The target is a WYL domain-containing protein from Enterobacterales, possibly just one domain of it, and the binder is a nanobody. Every structure here, and every gain, loss or tie, is computed rather than measured.

Target sequence: MLGSPSKRLEDLSLVQRDRLAYIDFRLYFFGEIGRPDLIERFGVAPAGATRDLALYREIVPHNITFDGSNKIYRIGQAFSPLF

Starting nanobody: QVQLQESGGGLVQAGGSLRLSCAASGTIYRINTMGWYRQAPGKEREFVAAINSGGDTAYADSVKGRFTISRDNAKNTVYLQMNSLKPEDTAVYYCAVVAFIRGANGGYTYWGQGTQVTVSS

The two are predicted to dock like this:
Amino acid sequence: MLGSPSKRLEDLSLVQRDRLAYIDFRLYFFGEIGRPDLIERFGVAPAGATRDLALYREIVPHNITFDGSNKIYRIGQAFSPLF
Amino acid sequence: QVQLQESGGGLVQAGGSLRLSCAASGTIYRINTMGWYRQAPGKEREFVAAINSGGDTAYADSVKGRFTISRDNAKNTVYLQMNSLKPEDTAVYYCAVVAFIRGANGGYTYWGQGTQVTVSS
């Protein structure tokens, strides 16, 4: 059976799911997220924030895009809430 | 381009009510989240309320229970009903819209020029 985004979440710890849920929330409500948002909210190291954003993009690549000019992630055209 | 027009601000006595409106227009492919922020003199702009495309809402703790956000998707308009107003609510209120314009590969936040709300005691 093809893996769904929700099924990908079952392999994650509760802490990882919380961080991904926050990414989903920030994109859906504010249209953007950067590493500082995760660091401020969860106290993670910058490398940890990078991994969280990369994982989110892997699970739901159409929800998020990177704006290299402003070094921030933005809501994607085909956004559909993961959580 | 995206243009935002706020209206409904003004002077009101404490305990009173105001309703803010913000209409979005321009070369918009799709609107996602609509919301309100405010900035009092000498303070940083702060989040007030947002409503996403699915109709879910979020509020700052300081306004929860007193303010209600809503949207009319047919008019691309967001509203903020402000009840039980306090002098502390005095600020310039800014409409913010996350929108996709044609040709863009991501959503961007567009801001209105702001509308003054003054709550006298």

Numbering runs sequentially along each chain, not by an antibody scheme. The nanobody starts out against the target's aromatic run of Tyr28, Phe29 and Phe30, using Thr33 in CDR1, Phe47 in the framework and much of CDR2. Its CDR3 lies along the target's Arg74 to Gln77, and Arg30 in CDR1 hydrogen bonds to the backbone of that glutamine. Each round edits the best design so far and is judged against it.

Round 1. Would you expect A58I, N105P and G106S to destabilise the complex?

Result: No, it is likely stabilised, and all three edits are kept. In CDR2, Ala58 touches only target Phe29, whereas Ile58 also reaches Phe25 and Phe30, a natural setting for a branched hydrocarbon. In CDR3, two marginal contacts firm up: Pro105 makes a backbone hydrogen bond with target Gln77, and Ser106 bonds to target Thr65 while resting against Arg74. The credit can't be divided among them.

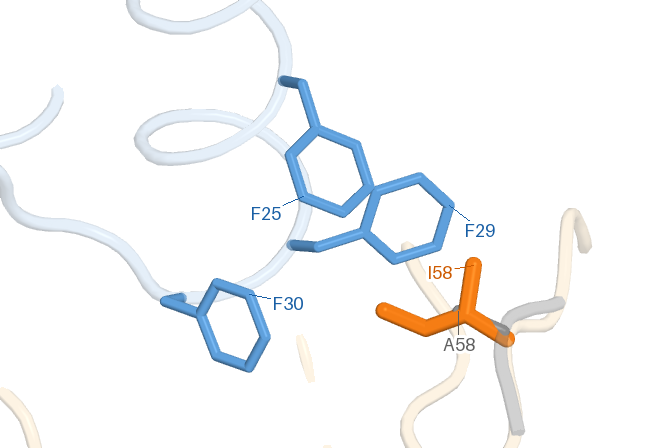
A58I beside target Phe25, Phe29 and Phe30, with the old side chain gray, the new one orange and target residues blue. The close-ups each come from a single predicted structure, whose polar contacts are dashed; the description keeps to bonds found in a majority of the models.

Round 2. If R30H, S106W and G107Y were made, would predicted binding suffer?

Result: Yes, badly, and no reliable pose emerges. The edits replace residues that hydrogen bond to target Gln77, Thr65 and Ile75, respectively. Two large rings may crowd CDR3 where it runs close to the target, though no single edit can be blamed.

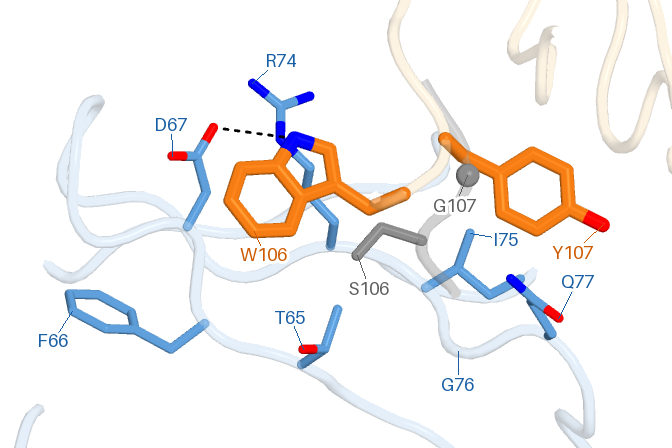
S106W and G107Y with target Thr65 to Asp67 and Arg74 to Gln77.

Round 3. What is the net effect of N32I on predicted binding?

Result: A net gain, so the edit stays. Asn32 in CDR1 by now only grazes target Tyr28 and Ile75, while isoleucine packs against both, probably a better match for these largely nonpolar neighbours. The binder also gains hydrogen bonds from Arg30 to the target's Phe79 backbone and from Ser53 to its Tyr28, and Ala50 meets target Phe29.

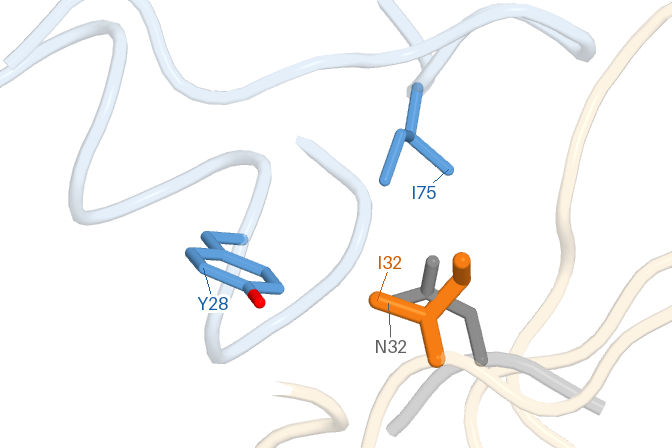
N32I with target Tyr28 and Ile75.

Round 4. Is predicted binding preserved in the N52D variant?

Result: No, it's greatly reduced. Like Asn52, this CDR2 aspartate sits against target Tyr28 and Phe29, and it even hydrogen bonds to the tyrosine. But the binder's Arg30 and Ser53 lose their bonds, and new contacts from its Tyr37 and Ala104 don't compensate. Burying a charge against aromatic rings is probably costly.

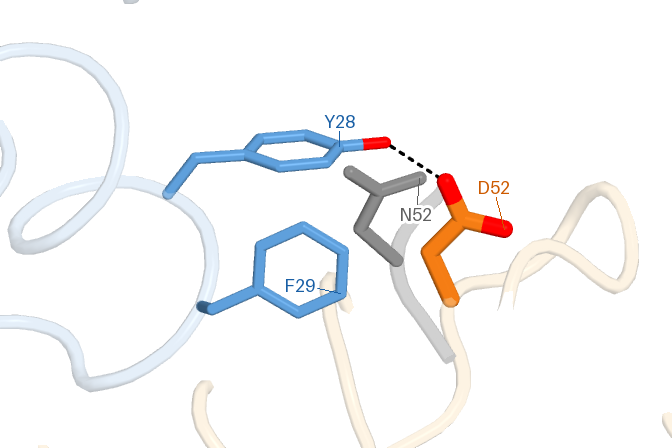
N52D with target Tyr28 and Phe29.

Round 5. Would you expect T33W to destabilise the complex?

Result: Yes, it is likely destabilised severely, with no dependable pose. Thr33 hydrogen bonds to the backbone of target Tyr28 and leans on Phe29. So close to the target's main chain, there is probably no room for tryptophan.

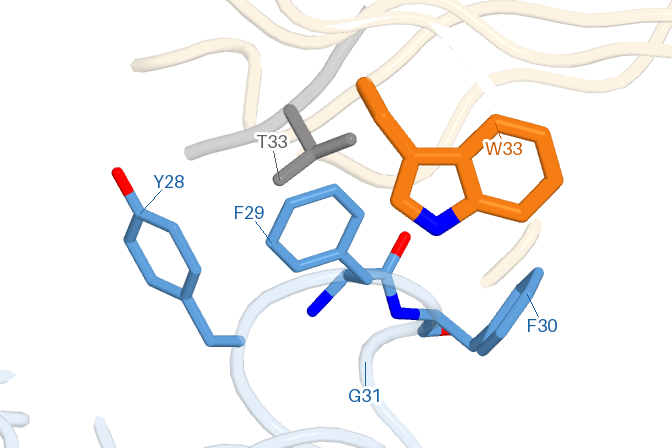
T33W with target Tyr28 to Gly31.

Round 6. With N52S, S53M and S106T, would predicted binding suffer?

Result: Yes, it would. Ser52 keeps the asparagine's packing and adds a hydrogen bond to target Tyr28, but Met53 can't make the bond Ser53 had with that residue, and the binder's Gly54 loses its own. Thr106 still touches target Arg74 but lets go of Thr65. The lost bonds may together explain the drop.

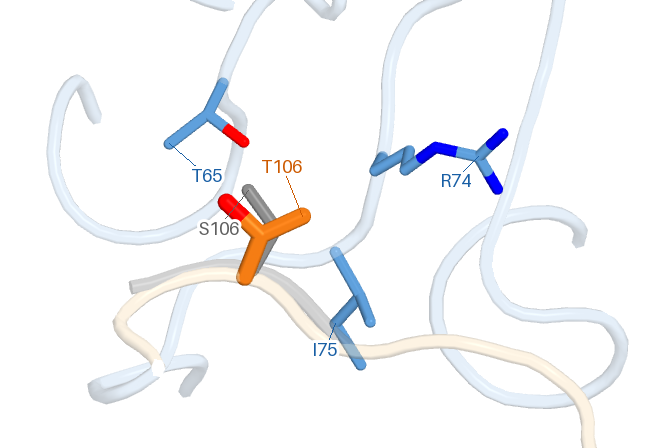
S106T with target Thr65, Arg74 and Ile75.

Round 7. What does F100Y do to predicted binding overall?

Result: A net loss. Phe100 in CDR3 lies across target Ile75, Gly76 and Gln77. Tyrosine gains a hydrogen bond to the Gly76 backbone but leaves Ile75, and the binder's Arg30 and Pro105 lose their bonds to this target loop. Accommodating the hydroxyl seems to cost more than it brings.

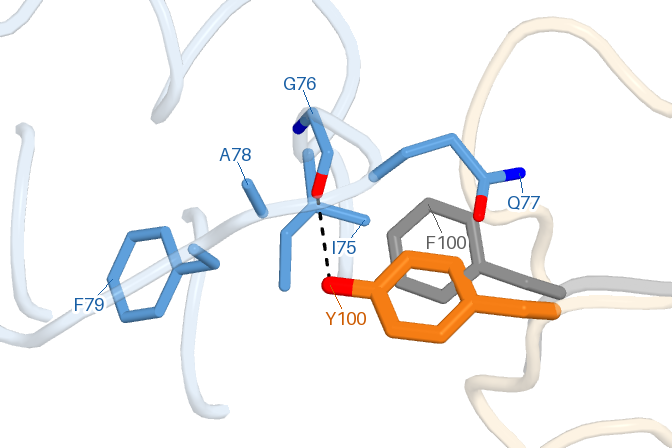
F100Y with target Ile75 to Phe79.

Round 8. Does the I58R variant preserve predicted binding?

Result: No, it falls sharply. Arg58 still touches target Phe25 and Phe29 but gives up Phe30, which the binder's Tyr37 now meets. The binder's Arg30 also loses its bond to target Phe79. The phenylalanine cluster probably offers too little to offset taking a charge out of water.

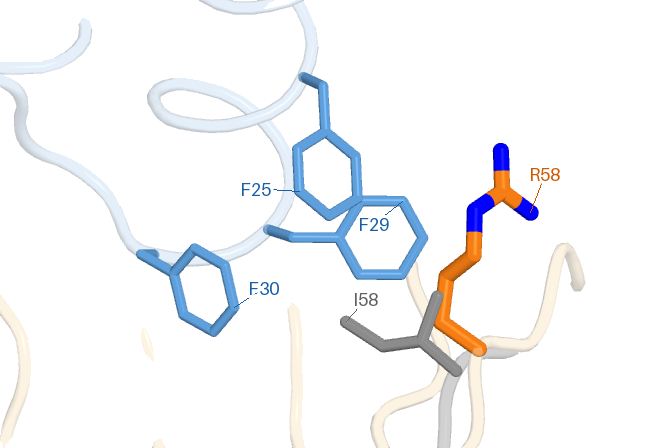
I58R with target Phe25, Phe29 and Phe30.

Round 9. Would you expect I32L, S53R and T109H to destabilise the complex?

Result: Yes, a large destabilisation is predicted, and the pose becomes uncertain. Beforehand, Ile32 and Ser53 both engage target Tyr28, while Thr109 in CDR3 only brushes target Phe30. A long, charged arginine in place of serine is a plausible culprit, but it isn't tested alone.

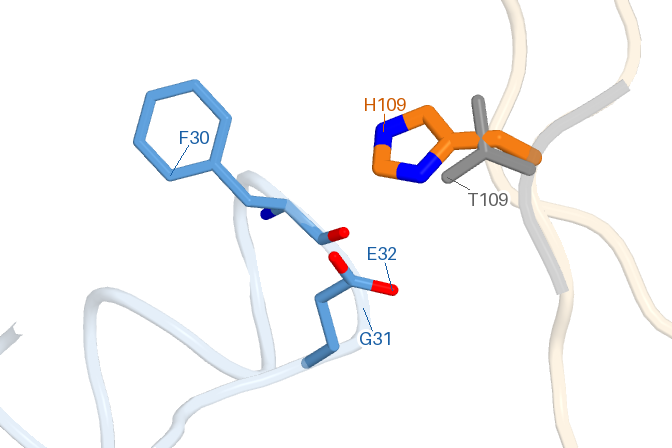
T109H with target Phe30, Gly31 and Glu32.

Round 10. If T33S were made, would predicted binding suffer?

Result: No, it would actually improve, and the edit is carried forward. Ser33 still rests on target Phe29, but its hydrogen bond goes to that residue's backbone instead of Tyr28's. Shedding a methyl group may let the hydroxyl settle better in a tight spot, which fits the trouble with tryptophan.

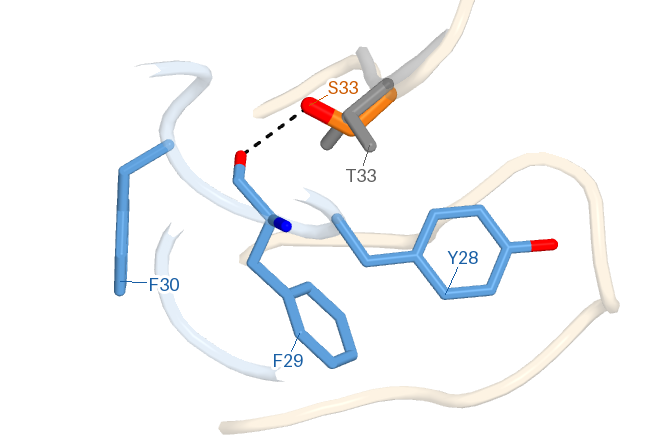
T33S with target Tyr28, Phe29 and Phe30.

Round 11. With Ser33 now in place, what is the net effect of N52D on predicted binding?

Result: A large net loss, this time without a trustworthy pose. Aspartate has nearly the shape of asparagine, so its charge is again the likely problem beside target Tyr28 and Phe29.

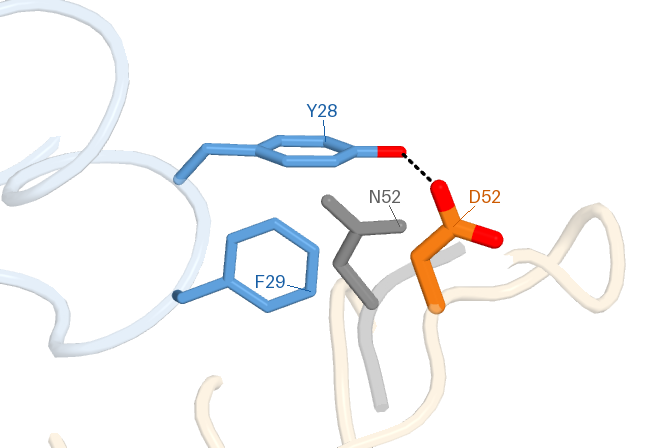
N52D with target Tyr28 and Phe29.

Round 12. Is predicted binding preserved in the I58L variant?

Result: Yes, essentially preserved, but with no clear gain Ile58 stays. Leucine reaches the same target residues, Phe25, Phe29 and Phe30. Nonpolar bulk appears to matter more here than exact branching.

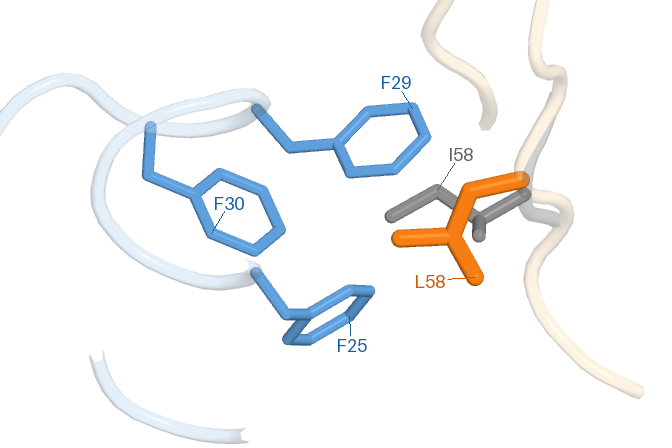
I58L with target Phe25, Phe29 and Phe30.

Round 13. Would you expect S33G, N52R and S106D to destabilise the complex?

Result: Yes, likely by a wide margin, and no convincing pose is found. Gly33 removes the hydroxyl that bonds to target Phe29, Arg52 brings charge and bulk to the aromatic patch, and Asp106 replaces the serine bonded to target Thr65. Any attraction between that aspartate and target Arg74 evidently can't rescue the set.

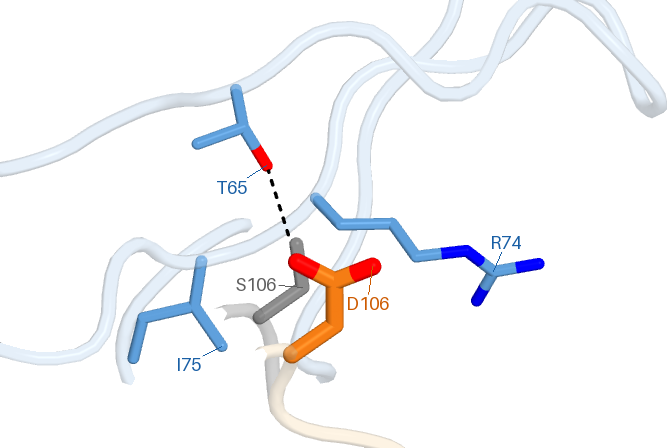
S106D with target Thr65, Arg74 and Ile75.

Round 14. With R30Y, I32F and F100W, would predicted binding suffer?

Result: Yes, heavily, and the nanobody shifts position. Tyr30 trades the arginine's bond to target Phe79 for contact with Phe83. Phe32 leaves target Tyr28 and Ile75 for Asp24, Phe25 and Phe83. Trp100 finds no stable partner, and the binder's Ser106 comes away too. Together, the new rings seem not to fit the original arrangement.

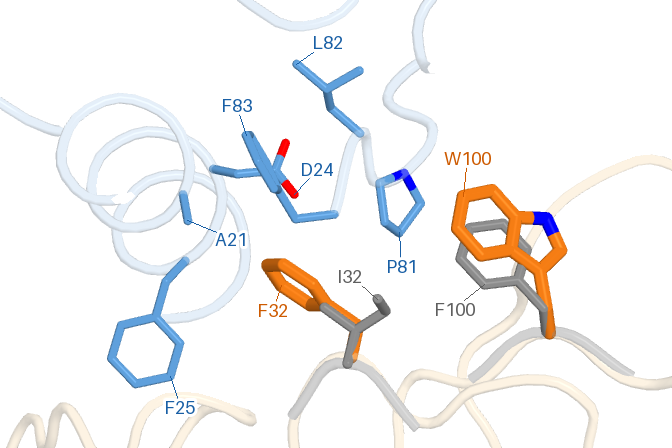
I32F and F100W with target Ala21, Asp24, Phe25 and Pro81 to Phe83, the old binder overlaid on the new pose.

Round 15. What is the net effect of G54T, G107A and T109N on predicted binding?

Result: A net loss. Asn109 gains a hydrogen bond to the backbone of target Phe30. However, replacing the glycines removes backbone bonds from position 54 to target Tyr28 and from 107 to target Ile75, and the binder's Ala50 and Ser106 lose their contacts. Glycine may allow a close approach that side chains obstruct.

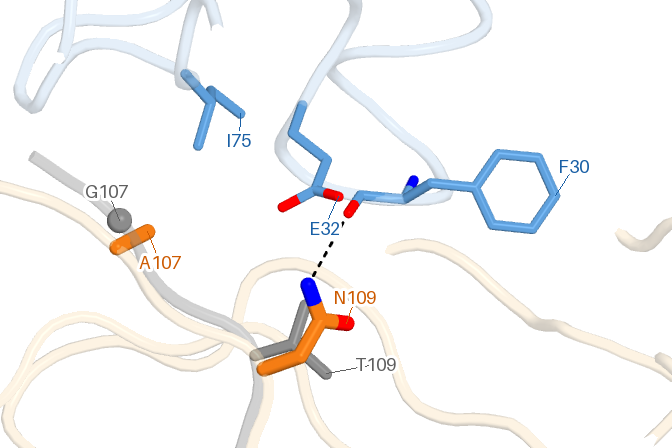
G107A and T109N with target Phe30, Glu32 and Ile75.

Round 16. Is predicted binding preserved with S33Y?

Result: No, it's much reduced, and the nanobody adopts a different pose. Tyr33 hydrogen bonds to target Asp24 and touches Phe25, Tyr28 and Phe29, but the serine's bond to the Phe29 backbone is gone. As with tryptophan, the ring probably can't fit the original site, however well connected it looks in the new one.

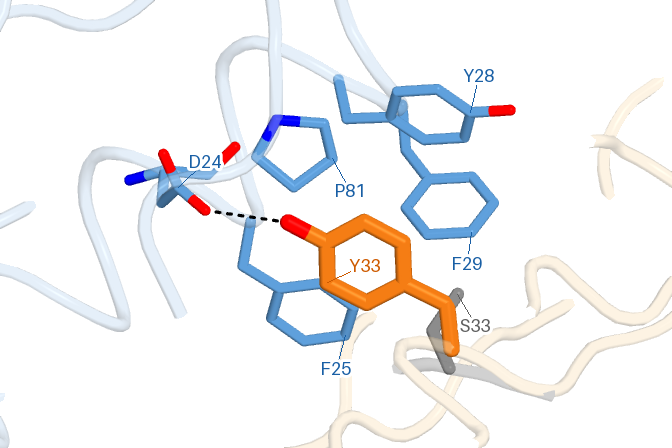
S33Y with target Asp24, Phe25, Tyr28, Phe29 and Pro81, the old binder overlaid on the new pose.

Round 17. Would you expect S33T, I51F and I58L to destabilise the complex?

Result: Yes, it is likely destabilised. Thr33 moves the hydrogen bond back to target Tyr28, undoing an earlier gain, which may explain part of the loss. In CDR2, Phe51 loses the isoleucine's faint touch on target Phe29. Leu58, neutral alone, here misses target Phe30, which the binder's Tyr37 picks up.

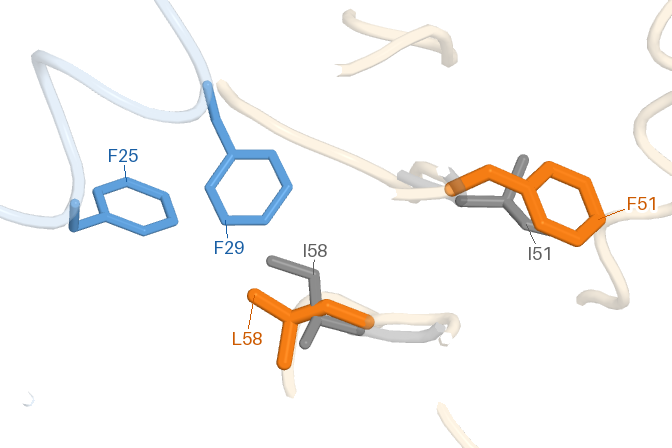
I58L and I51F with target Phe25 and Phe29, the old binder overlaid on the new pose.

The best design overall comes from round 10 and carries N32I, T33S, A58I, N105P and G106S. It is predicted to bind far better than the start, with a confidently modelled interface.

Final sequence: QVQLQESGGGLVQAGGSLRLSCAASGTIYRIISMGWYRQAPGKEREFVAAINSGGDTIYADSVKGRFTISRDNAKNTVYLQMNSLKPEDTAVYYCAVVAFIRGAPSGYTYWGQGTQVTVSS

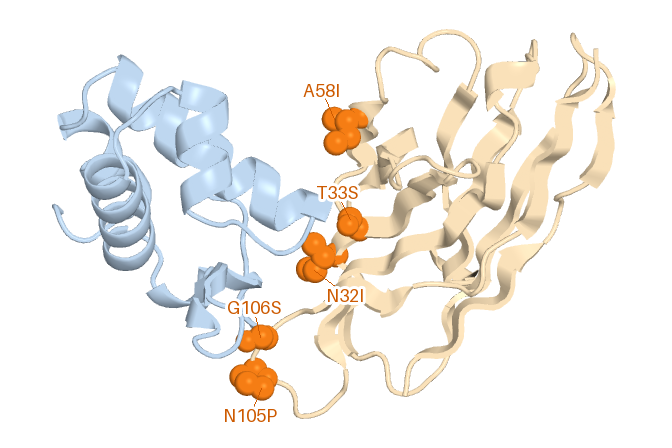
The final complex, with the target pale blue, the binder pale orange and side chains that differ from the start as orange spheres.

So what does this target want? The predictions favor medium-sized hydrocarbon side chains around its aromatic patch: isoleucine or leucine at binder position 58 against target Phe25, Phe29 and Phe30, and isoleucine at 32 against target Tyr28 and Ile75. Near the target's Tyr28 and Phe29 they favor small, neutral polar residues, with serine at 33 and asparagine at 52. Along the target's Arg74 to Gln77, a plain phenylalanine at 100 does better than tyrosine.

The best design also holds hydrogen bonds through its Arg30, Ser53, Gly54, Pro105, Ser106 and Gly107, though these positions are only ever changed in groups. The predictions argue against charge at 52 or 58, large rings at 33, and edits that win a new hydrogen bond while disturbing established ones.